The target was a NifU N-terminal domain-containing protein of the NIF iron-sulfur cluster assembly system from Spiroplasma: MENKDPIFLRQIIMEHYANPTQKGLLKNPTSLYIHQASDSCIDDIHLELEIANNKITSAKFDGIGCAISTAVTDIMAVEIIDKPVAMAIKIIDNYLNMLFERKYDETMLNELIAFINVPKQPNRIKCASIGINGFLKLLQEHEKTQK

The starting design was a 77-residue minibinder: GRSREELYRYMREGYRELKREYPEELKGFSFDDFEFLAMSEILSENEEPSEEELFRKFEEFYRDFAELLEFFRRRRQ

Modelled complex:
Amino acid sequence: MENKDPIFLRQIIMEHYANPTQKGLLKNPTSLYIHQASDSCIDDIHLELEIANNKITSAKFDGIGCAISTAVTDIMAVEIIDKPVAMAIKIIDNYLNMLFERKYDETMLNELIAFINVPKQPNRIKCASIGINGFLKLLQEHEKTQK
Amino acid sequence: GRSREELYRYMREGYRELKREYPEELKGFSFDDFEFLAMSEILSENEEPSEEELFRKFEEFYRDFAELLEFFRRRRQ
């Protein structure tokens, strides 16, 4: 019932901010890479994916970001590892639907539930999505090259 | 009455105090980050809280957040 307890949500964010496991680029020549930046915020995030046999084997990020962008990017990186590309896209789309107040499946969020209150502070939506959109762009580009 | 401007001043003082007490745990953690977490909790059930509710909820947040920072510090040691 109270998985949305603000204390619990804050703890998820702070854990991934303080101890991000997916921060630090591998810089492998085979990595898919994208740079995410915006004129409207200080976030400057670099993202990498490694994909083998249509499955994500590595998801990494680095750069400059607020606690929100750092935590959500780390959480998403963890969530999509070992997923087929199509499933990773569904996970990302579901999160973005929550963020933009569209219909979504709460049971797919796992730790991404930590950002359920972000829409109440709309000026934070960019920070909560800039890294996520980077992963999405890489996955969509991968799908295009596989057709 | 008292305003969100007064709340933000109060929050900034609280942030500075926590940053002094927990410098490692809050390394790279800005006031904007602190404000986001505090307002997320203050607005969670009521998007238009009363003036007294704003300050009361912030004080609850501050106490609980300080406890979390102490937990992180002890785990690191």

The largely helical target site combined hydrophobic residues (Pro6, Ile13, Met14, Tyr17, Ala67, Ile68 and Val118) with basic Arg10, Lys120 and Arg124 and acidic Glu15. The binder engaged it through helices 2 and 3 and the loops flanking helix 2. All structures and effects on binding described here were computed by a prediction model, not measured in a laboratory. Each variant was built on, and compared with, the best design so far.

## Variant 1

Phe31→Tyr left predicted affinity essentially unchanged. Neither ring at this helix 2 position made steady contact with the target, and the starting design was retained.

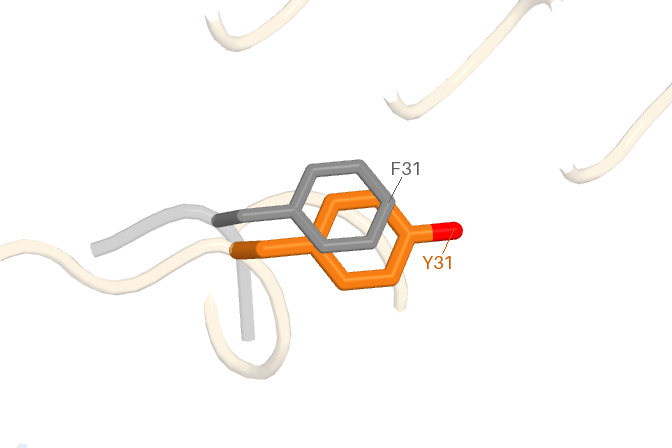
Phe31→Tyr, with no target residue nearby; close-ups show old side chains in gray, new ones in orange and any target residues in blue. Only one of the repeated predictions is pictured each time, with dashes for its possible hydrogen bonds; the description keeps to bonds found in a majority of the models.

## Variant 2

Glu41→Asp in helix 2 was predicted to strengthen binding greatly and was carried forward. Both acids lay against target Pro6 and formed a salt bridge with target Arg10. Elsewhere, binder Asp64 and Leu68 gained contacts with target Ile7 and Arg10, respectively. The shorter side chain may have let helix 3 settle closer while preserving the charge pair.

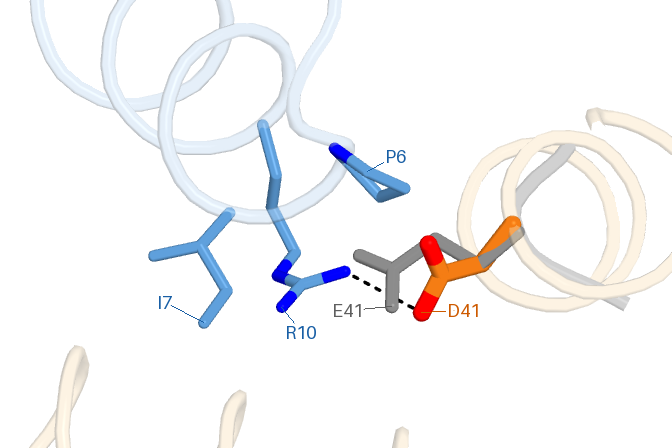
Glu41→Asp with target Pro6, Ile7 and Arg10.

## Variant 3

With Ser40→Met and Ser44→Tyr in helix 2, predicted affinity rose, and both were kept. Ser40 had only grazed target Asn117 and Gln121, whereas methionine reached target Pro6, Leu9 and Arg10. Tyrosine preserved the backbone hydrogen bond to target Lys120 and added contacts with target Lys4 and Pro6. The larger side chains probably buried more surface, although their contributions were not separated.

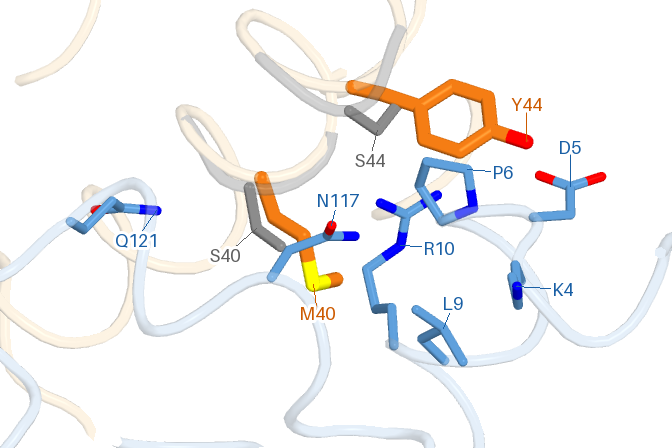
Ser40→Met and Ser44→Tyr with target residues including Lys4, Pro6, Leu9 and Arg10.

## Variant 4

Met39→Tyr made little difference to predicted affinity and was not kept. Both helix 2 side chains rested against target Gln121, so the ring found no new partner. Binder Met40 traded target Pro6 for Ile13.

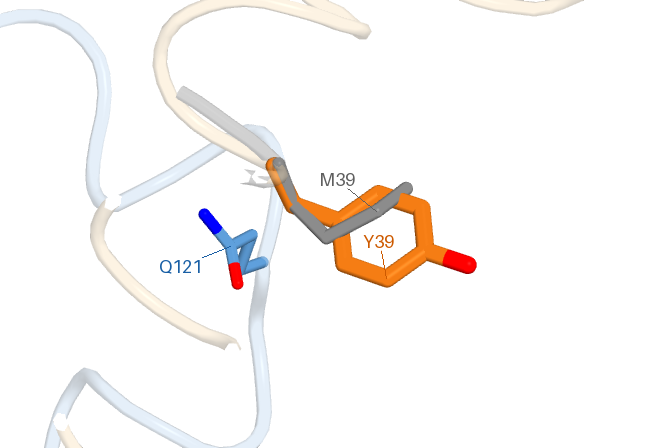
Met39→Tyr beside target Gln121.

## Variant 5

Pairing Lys27→Arg with Met39→Tyr left predicted affinity level, and neither was adopted. Binder loop residue 27 still hydrogen-bonded to target Tyr17 through its backbone. Tyr39 again met target Gln121, and binder Met40 added a contact with target Ile13.

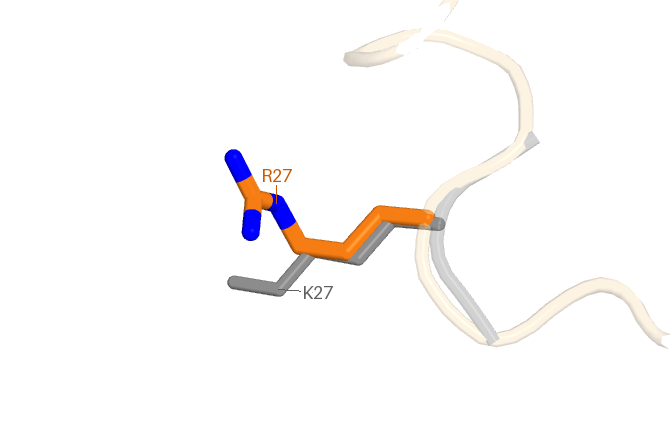
Lys27→Arg, with no target residue close enough to draw.

## Variant 6

Leu37→Ala, Met39→Ile, Asp64→Asn and Leu68→Phe together caused a large fall in predicted affinity. The original residues, in helices 2 and 3, had covered target Ile7, Arg10, Gln11, Ile13, Met14 and Gln121. The variant could not be placed reliably on the target. Lost packing at position 37 or crowding at 68 was plausible, but no single replacement could be blamed.

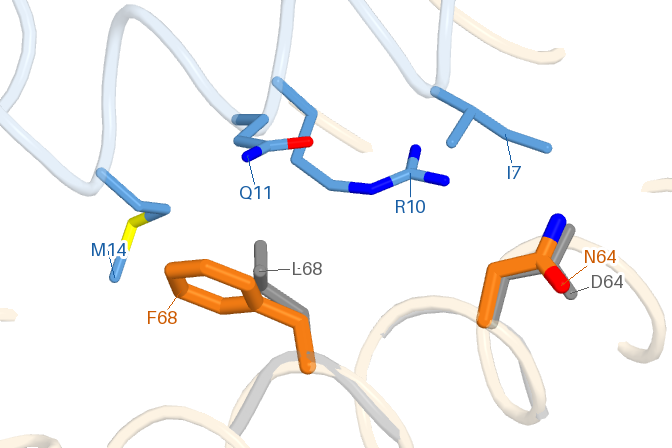
Leu68→Phe and Asp64→Asn, overlaid on the earlier design's pose, with target Ile7, Arg10, Gln11 and Met14.

## Variant 7

Asp32→Ala, Leu37→Ala, Asp41→Tyr and Arg75→Tyr were predicted to weaken binding severely, again leaving the binding geometry uncertain. The set removed the charges that paired binder Asp41 with target Arg10 and binder Arg75 with target Glu15. It also shortened Leu37, which had covered target Arg10, Ile13 and Met14, and replaced Asp32, whose backbone had bonded to target Arg124. Any of these changes could have contributed.

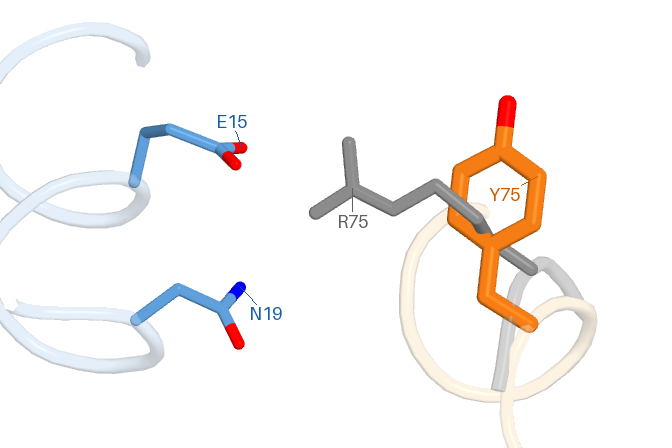
Arg75→Tyr, overlaid on the earlier design's pose, with target Glu15 and Asn19.

## Variant 8

After Phe29→Val, Met40→Gln, Glu47→Pro and Phe72→Met, predicted affinity fell. In the binder loops, Val29 still touched target Tyr17 but lost the backbone hydrogen bond and contact with target Met14 and Ala67, while Pro47 lost target Lys120. Gln40 exchanged target Pro6 and Arg10 for Asn117, and Met72 retained only target Met14. Salt bridges were rearranged, and binder Phe36 and Leu37 lost target Ile13 and Met14, respectively. Thinner hydrophobic packing was a likely cause.

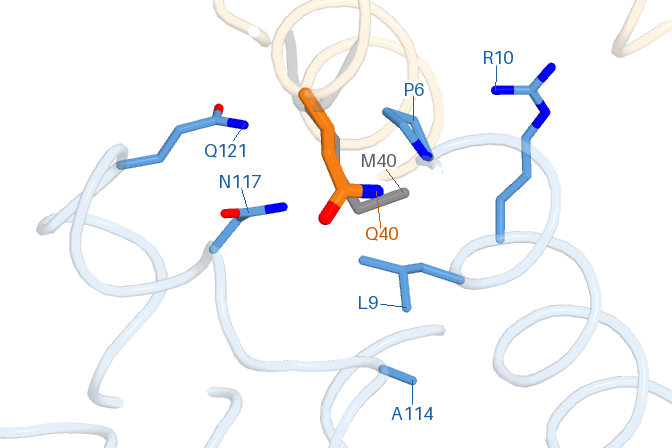
Met40→Gln with target residues including Pro6, Leu9, Arg10 and Asn117.

## Variant 9

Alone, Lys27→Arg had no appreciable effect on predicted affinity and was set aside. Its hydrogen bond to target Tyr17 came from the backbone, which presumably served equally well with either side chain.

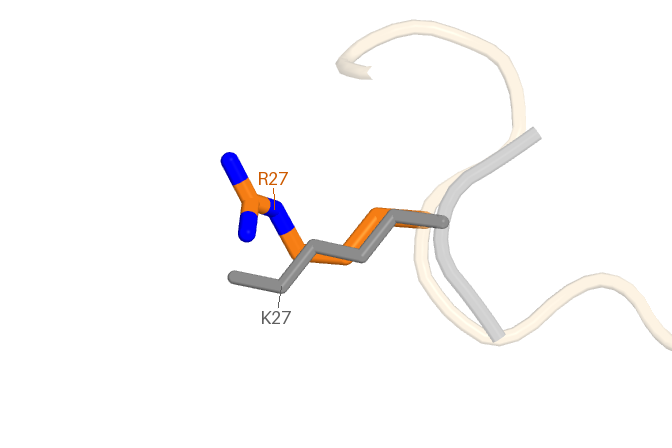
Lys27→Arg, with no target residue in view.

## Variant 10

Phe72→Met in helix 3 left predicted affinity about the same and was not retained. Methionine kept the contact with target Met14 but gave up target Glu15 and Ala18, suggesting that the ring's additional contacts contributed little.

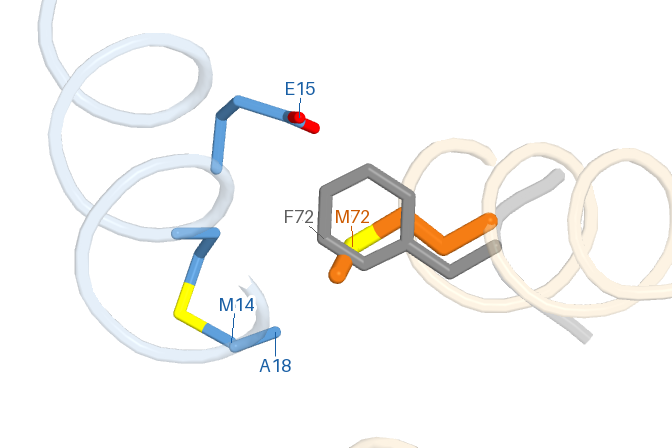
Phe72→Met with target Met14, Glu15 and Ala18.

## Variant 11

The loop replacements Gly28→Tyr and Phe29→Ile were predicted to weaken binding. Tyr28 added packing against target Tyr17, but Ile29 lost its backbone hydrogen bond to that residue and its contact with target Ala67. Binder Phe36 and Leu37 again lost target Ile13 and Met14. The resemblance to variant 8 suggested that the Phe29 ring helped seat the binder, although losing the flexible glycine could also have mattered.

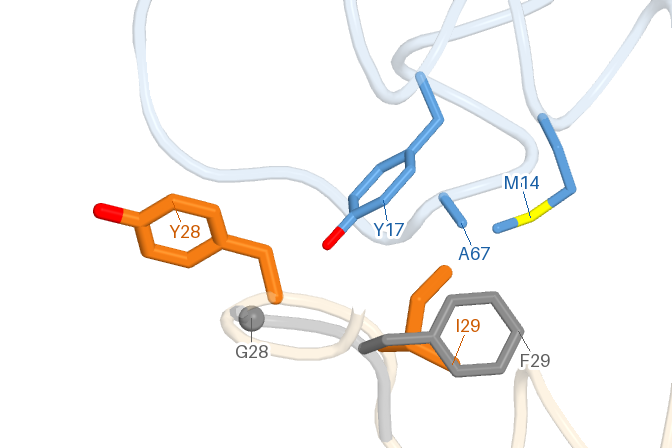
Gly28→Tyr and Phe29→Ile with target Met14, Tyr17 and Ala67.

## Variant 12

With Leu7→Phe, predicted affinity held steady, and the replacement was dropped. Neither side chain at this helix 1 position engaged the target consistently.

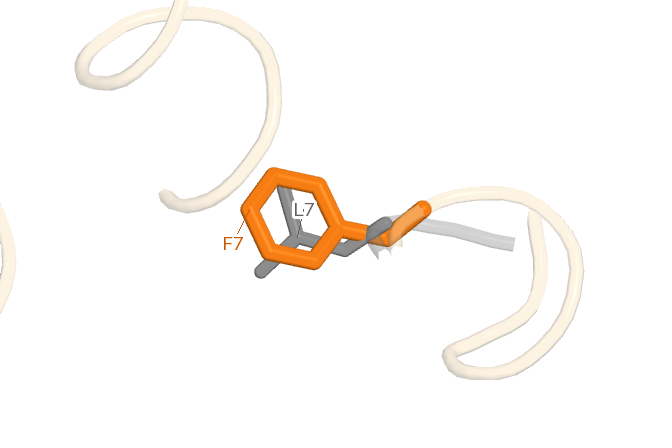
Leu7→Phe, with no target residue nearby.

## Variant 13

Arg56→Glu was neutral for predicted affinity and was not adopted. It reversed a charge on helix 3 at a position that lacked a steady target partner before and after.

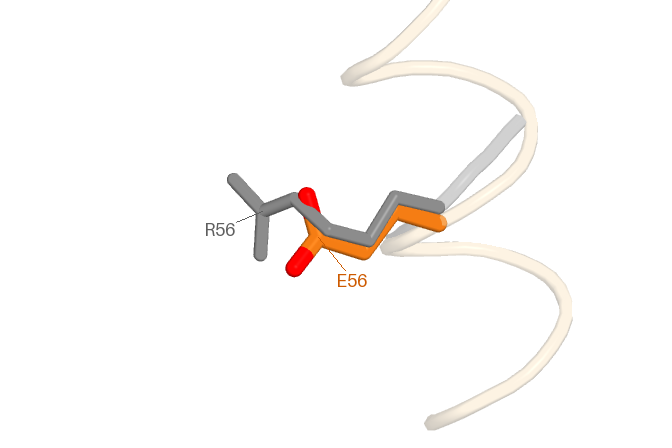
Arg56→Glu, with no target residue close enough to draw.

## Variant 14

Asp33→His in helix 2 and Phe61→Met in helix 3 made predicted affinity fall sharply. The contacts did not explain this. His33 still touched target Cys66 and Ala67 and hydrogen-bonded to the Ala67 backbone, and Met61 still lay against target Arg10. Binder Asp32 and Asp64 even gained salt bridges. The charge at position 33 or the ring at 61 may have mattered.

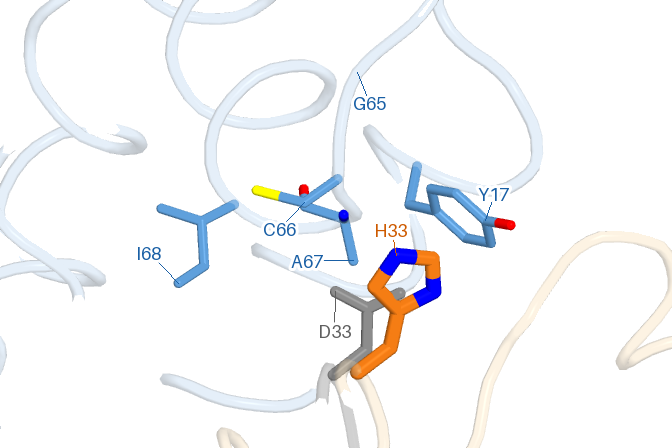
Asp33→His with target Tyr17, Gly65, Cys66, Ala67 and Ile68.

## Variant 15

Lys27→Arg, Leu54→Lys, Arg56→Glu and Phe71→Met were together predicted to strengthen binding, giving a new best design so far. Arg27 kept its backbone bond to target Tyr17. In helix 3, Lys54 and Glu56 made no steady target contact, and Met71 merely brushed target Gln11. Binder Met40 lost target Pro6 and Arg10, so the contacts offered no clear explanation. Because Lys27→Arg and Arg56→Glu had each been neutral alone, the gain probably involved position 54, position 71 or the combination.

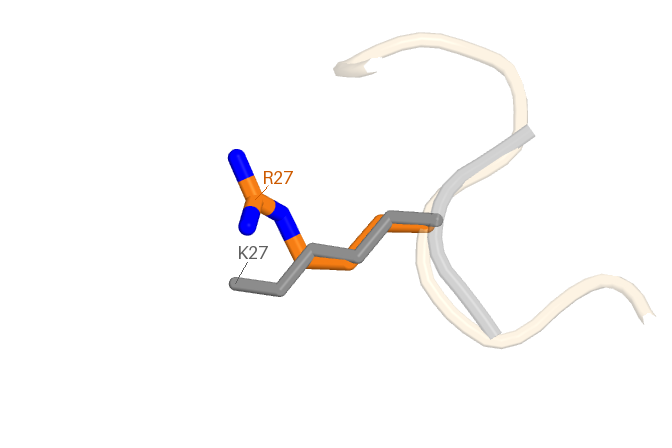
Lys27→Arg, with no target residue nearby.

## Variant 16

With Asp41→Pro, predicted affinity fell. Proline stayed against target Pro6 but lost the salt bridge to target Arg10, and a new bridge from binder Asp64 to that arginine apparently did not compensate. Lacking a backbone amide hydrogen, proline may also have disturbed helix 2.

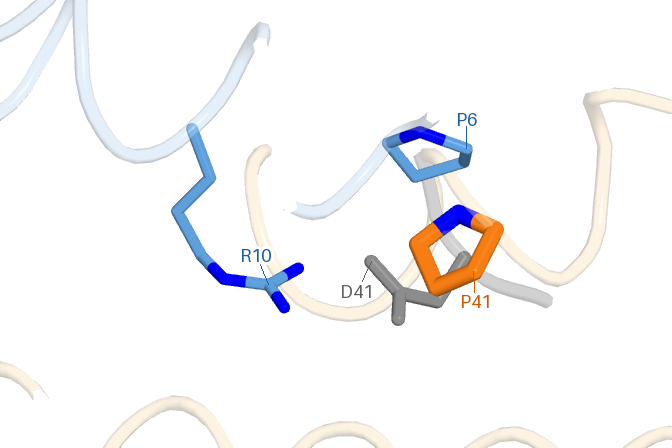
Asp41→Pro with target Pro6 and Arg10.

## Variant 17

Leu68→Asn in helix 3 was predicted to weaken binding. Leucine had nestled against target Arg10, Gln11 and Met14, whereas asparagine only skimmed Gln11. A polar amide was probably a poor match for the methionine and the aliphatic parts of its neighbors.

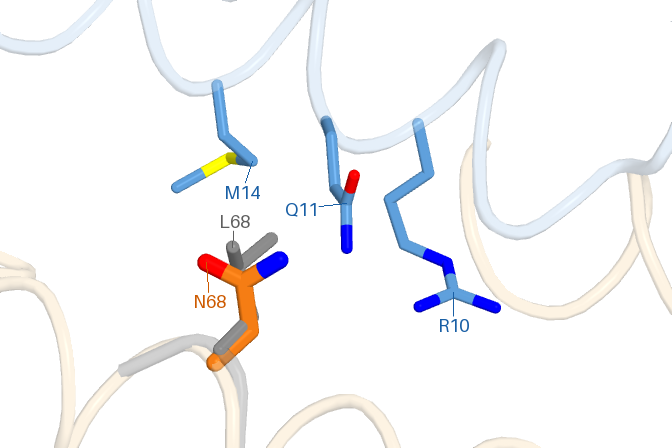
Leu68→Asn with target Arg10, Gln11 and Met14.

## Overall best design and site preferences

Variant 15 was the best overall, with predicted affinity far above that of the starting design. It carried Lys27→Arg, Ser40→Met, Glu41→Asp, Ser44→Tyr, Leu54→Lys, Arg56→Glu and Phe71→Met, and its interface was modelled with confidence.

Its sequence was: GRSREELYRYMREGYRELKREYPEELRGFSFDDFEFLAMMDILYENEEPSEEEKFEKFEEFYRDFAELLEMFRRRRQ

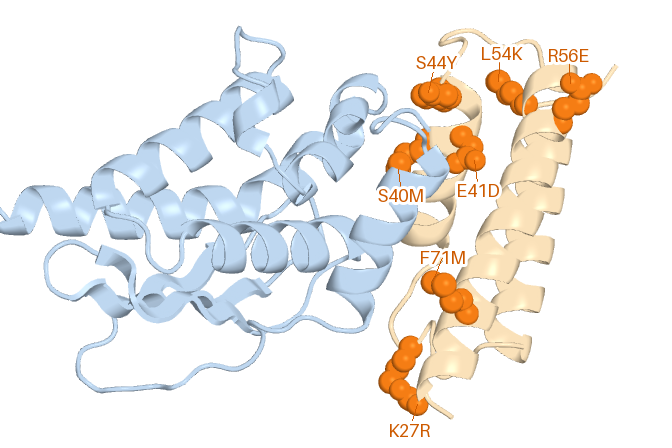
The final complex, with the target in pale blue, the binder in pale orange and side chains that differ from the start as orange spheres.

The predictions most clearly favored a short acid at binder position 41, paired with target Arg10, and a hydrophobic side chain such as leucine at 68, against target Arg10, Gln11 and Met14. Evidence from combined replacements also favored methionine at 40 and tyrosine at 44, near target Leu9 and Pro6, and keeping binder Phe29 and Leu37 around target Met14, along with binder Asp33 and Phe61. Binder Phe36 and Phe65 supplied further aromatic packing, while binder Glu35 and Arg75 paired with target Arg124 and Glu15, although none of these was tested alone.

Binder positions 7, 27, 31, 39, 56 and 72 tolerated the single replacements tried. The predictions argued against proline at 41, a small polar residue at 68, the combination of His33 and Met61 and, less directly, smaller side chains at 29 and 37.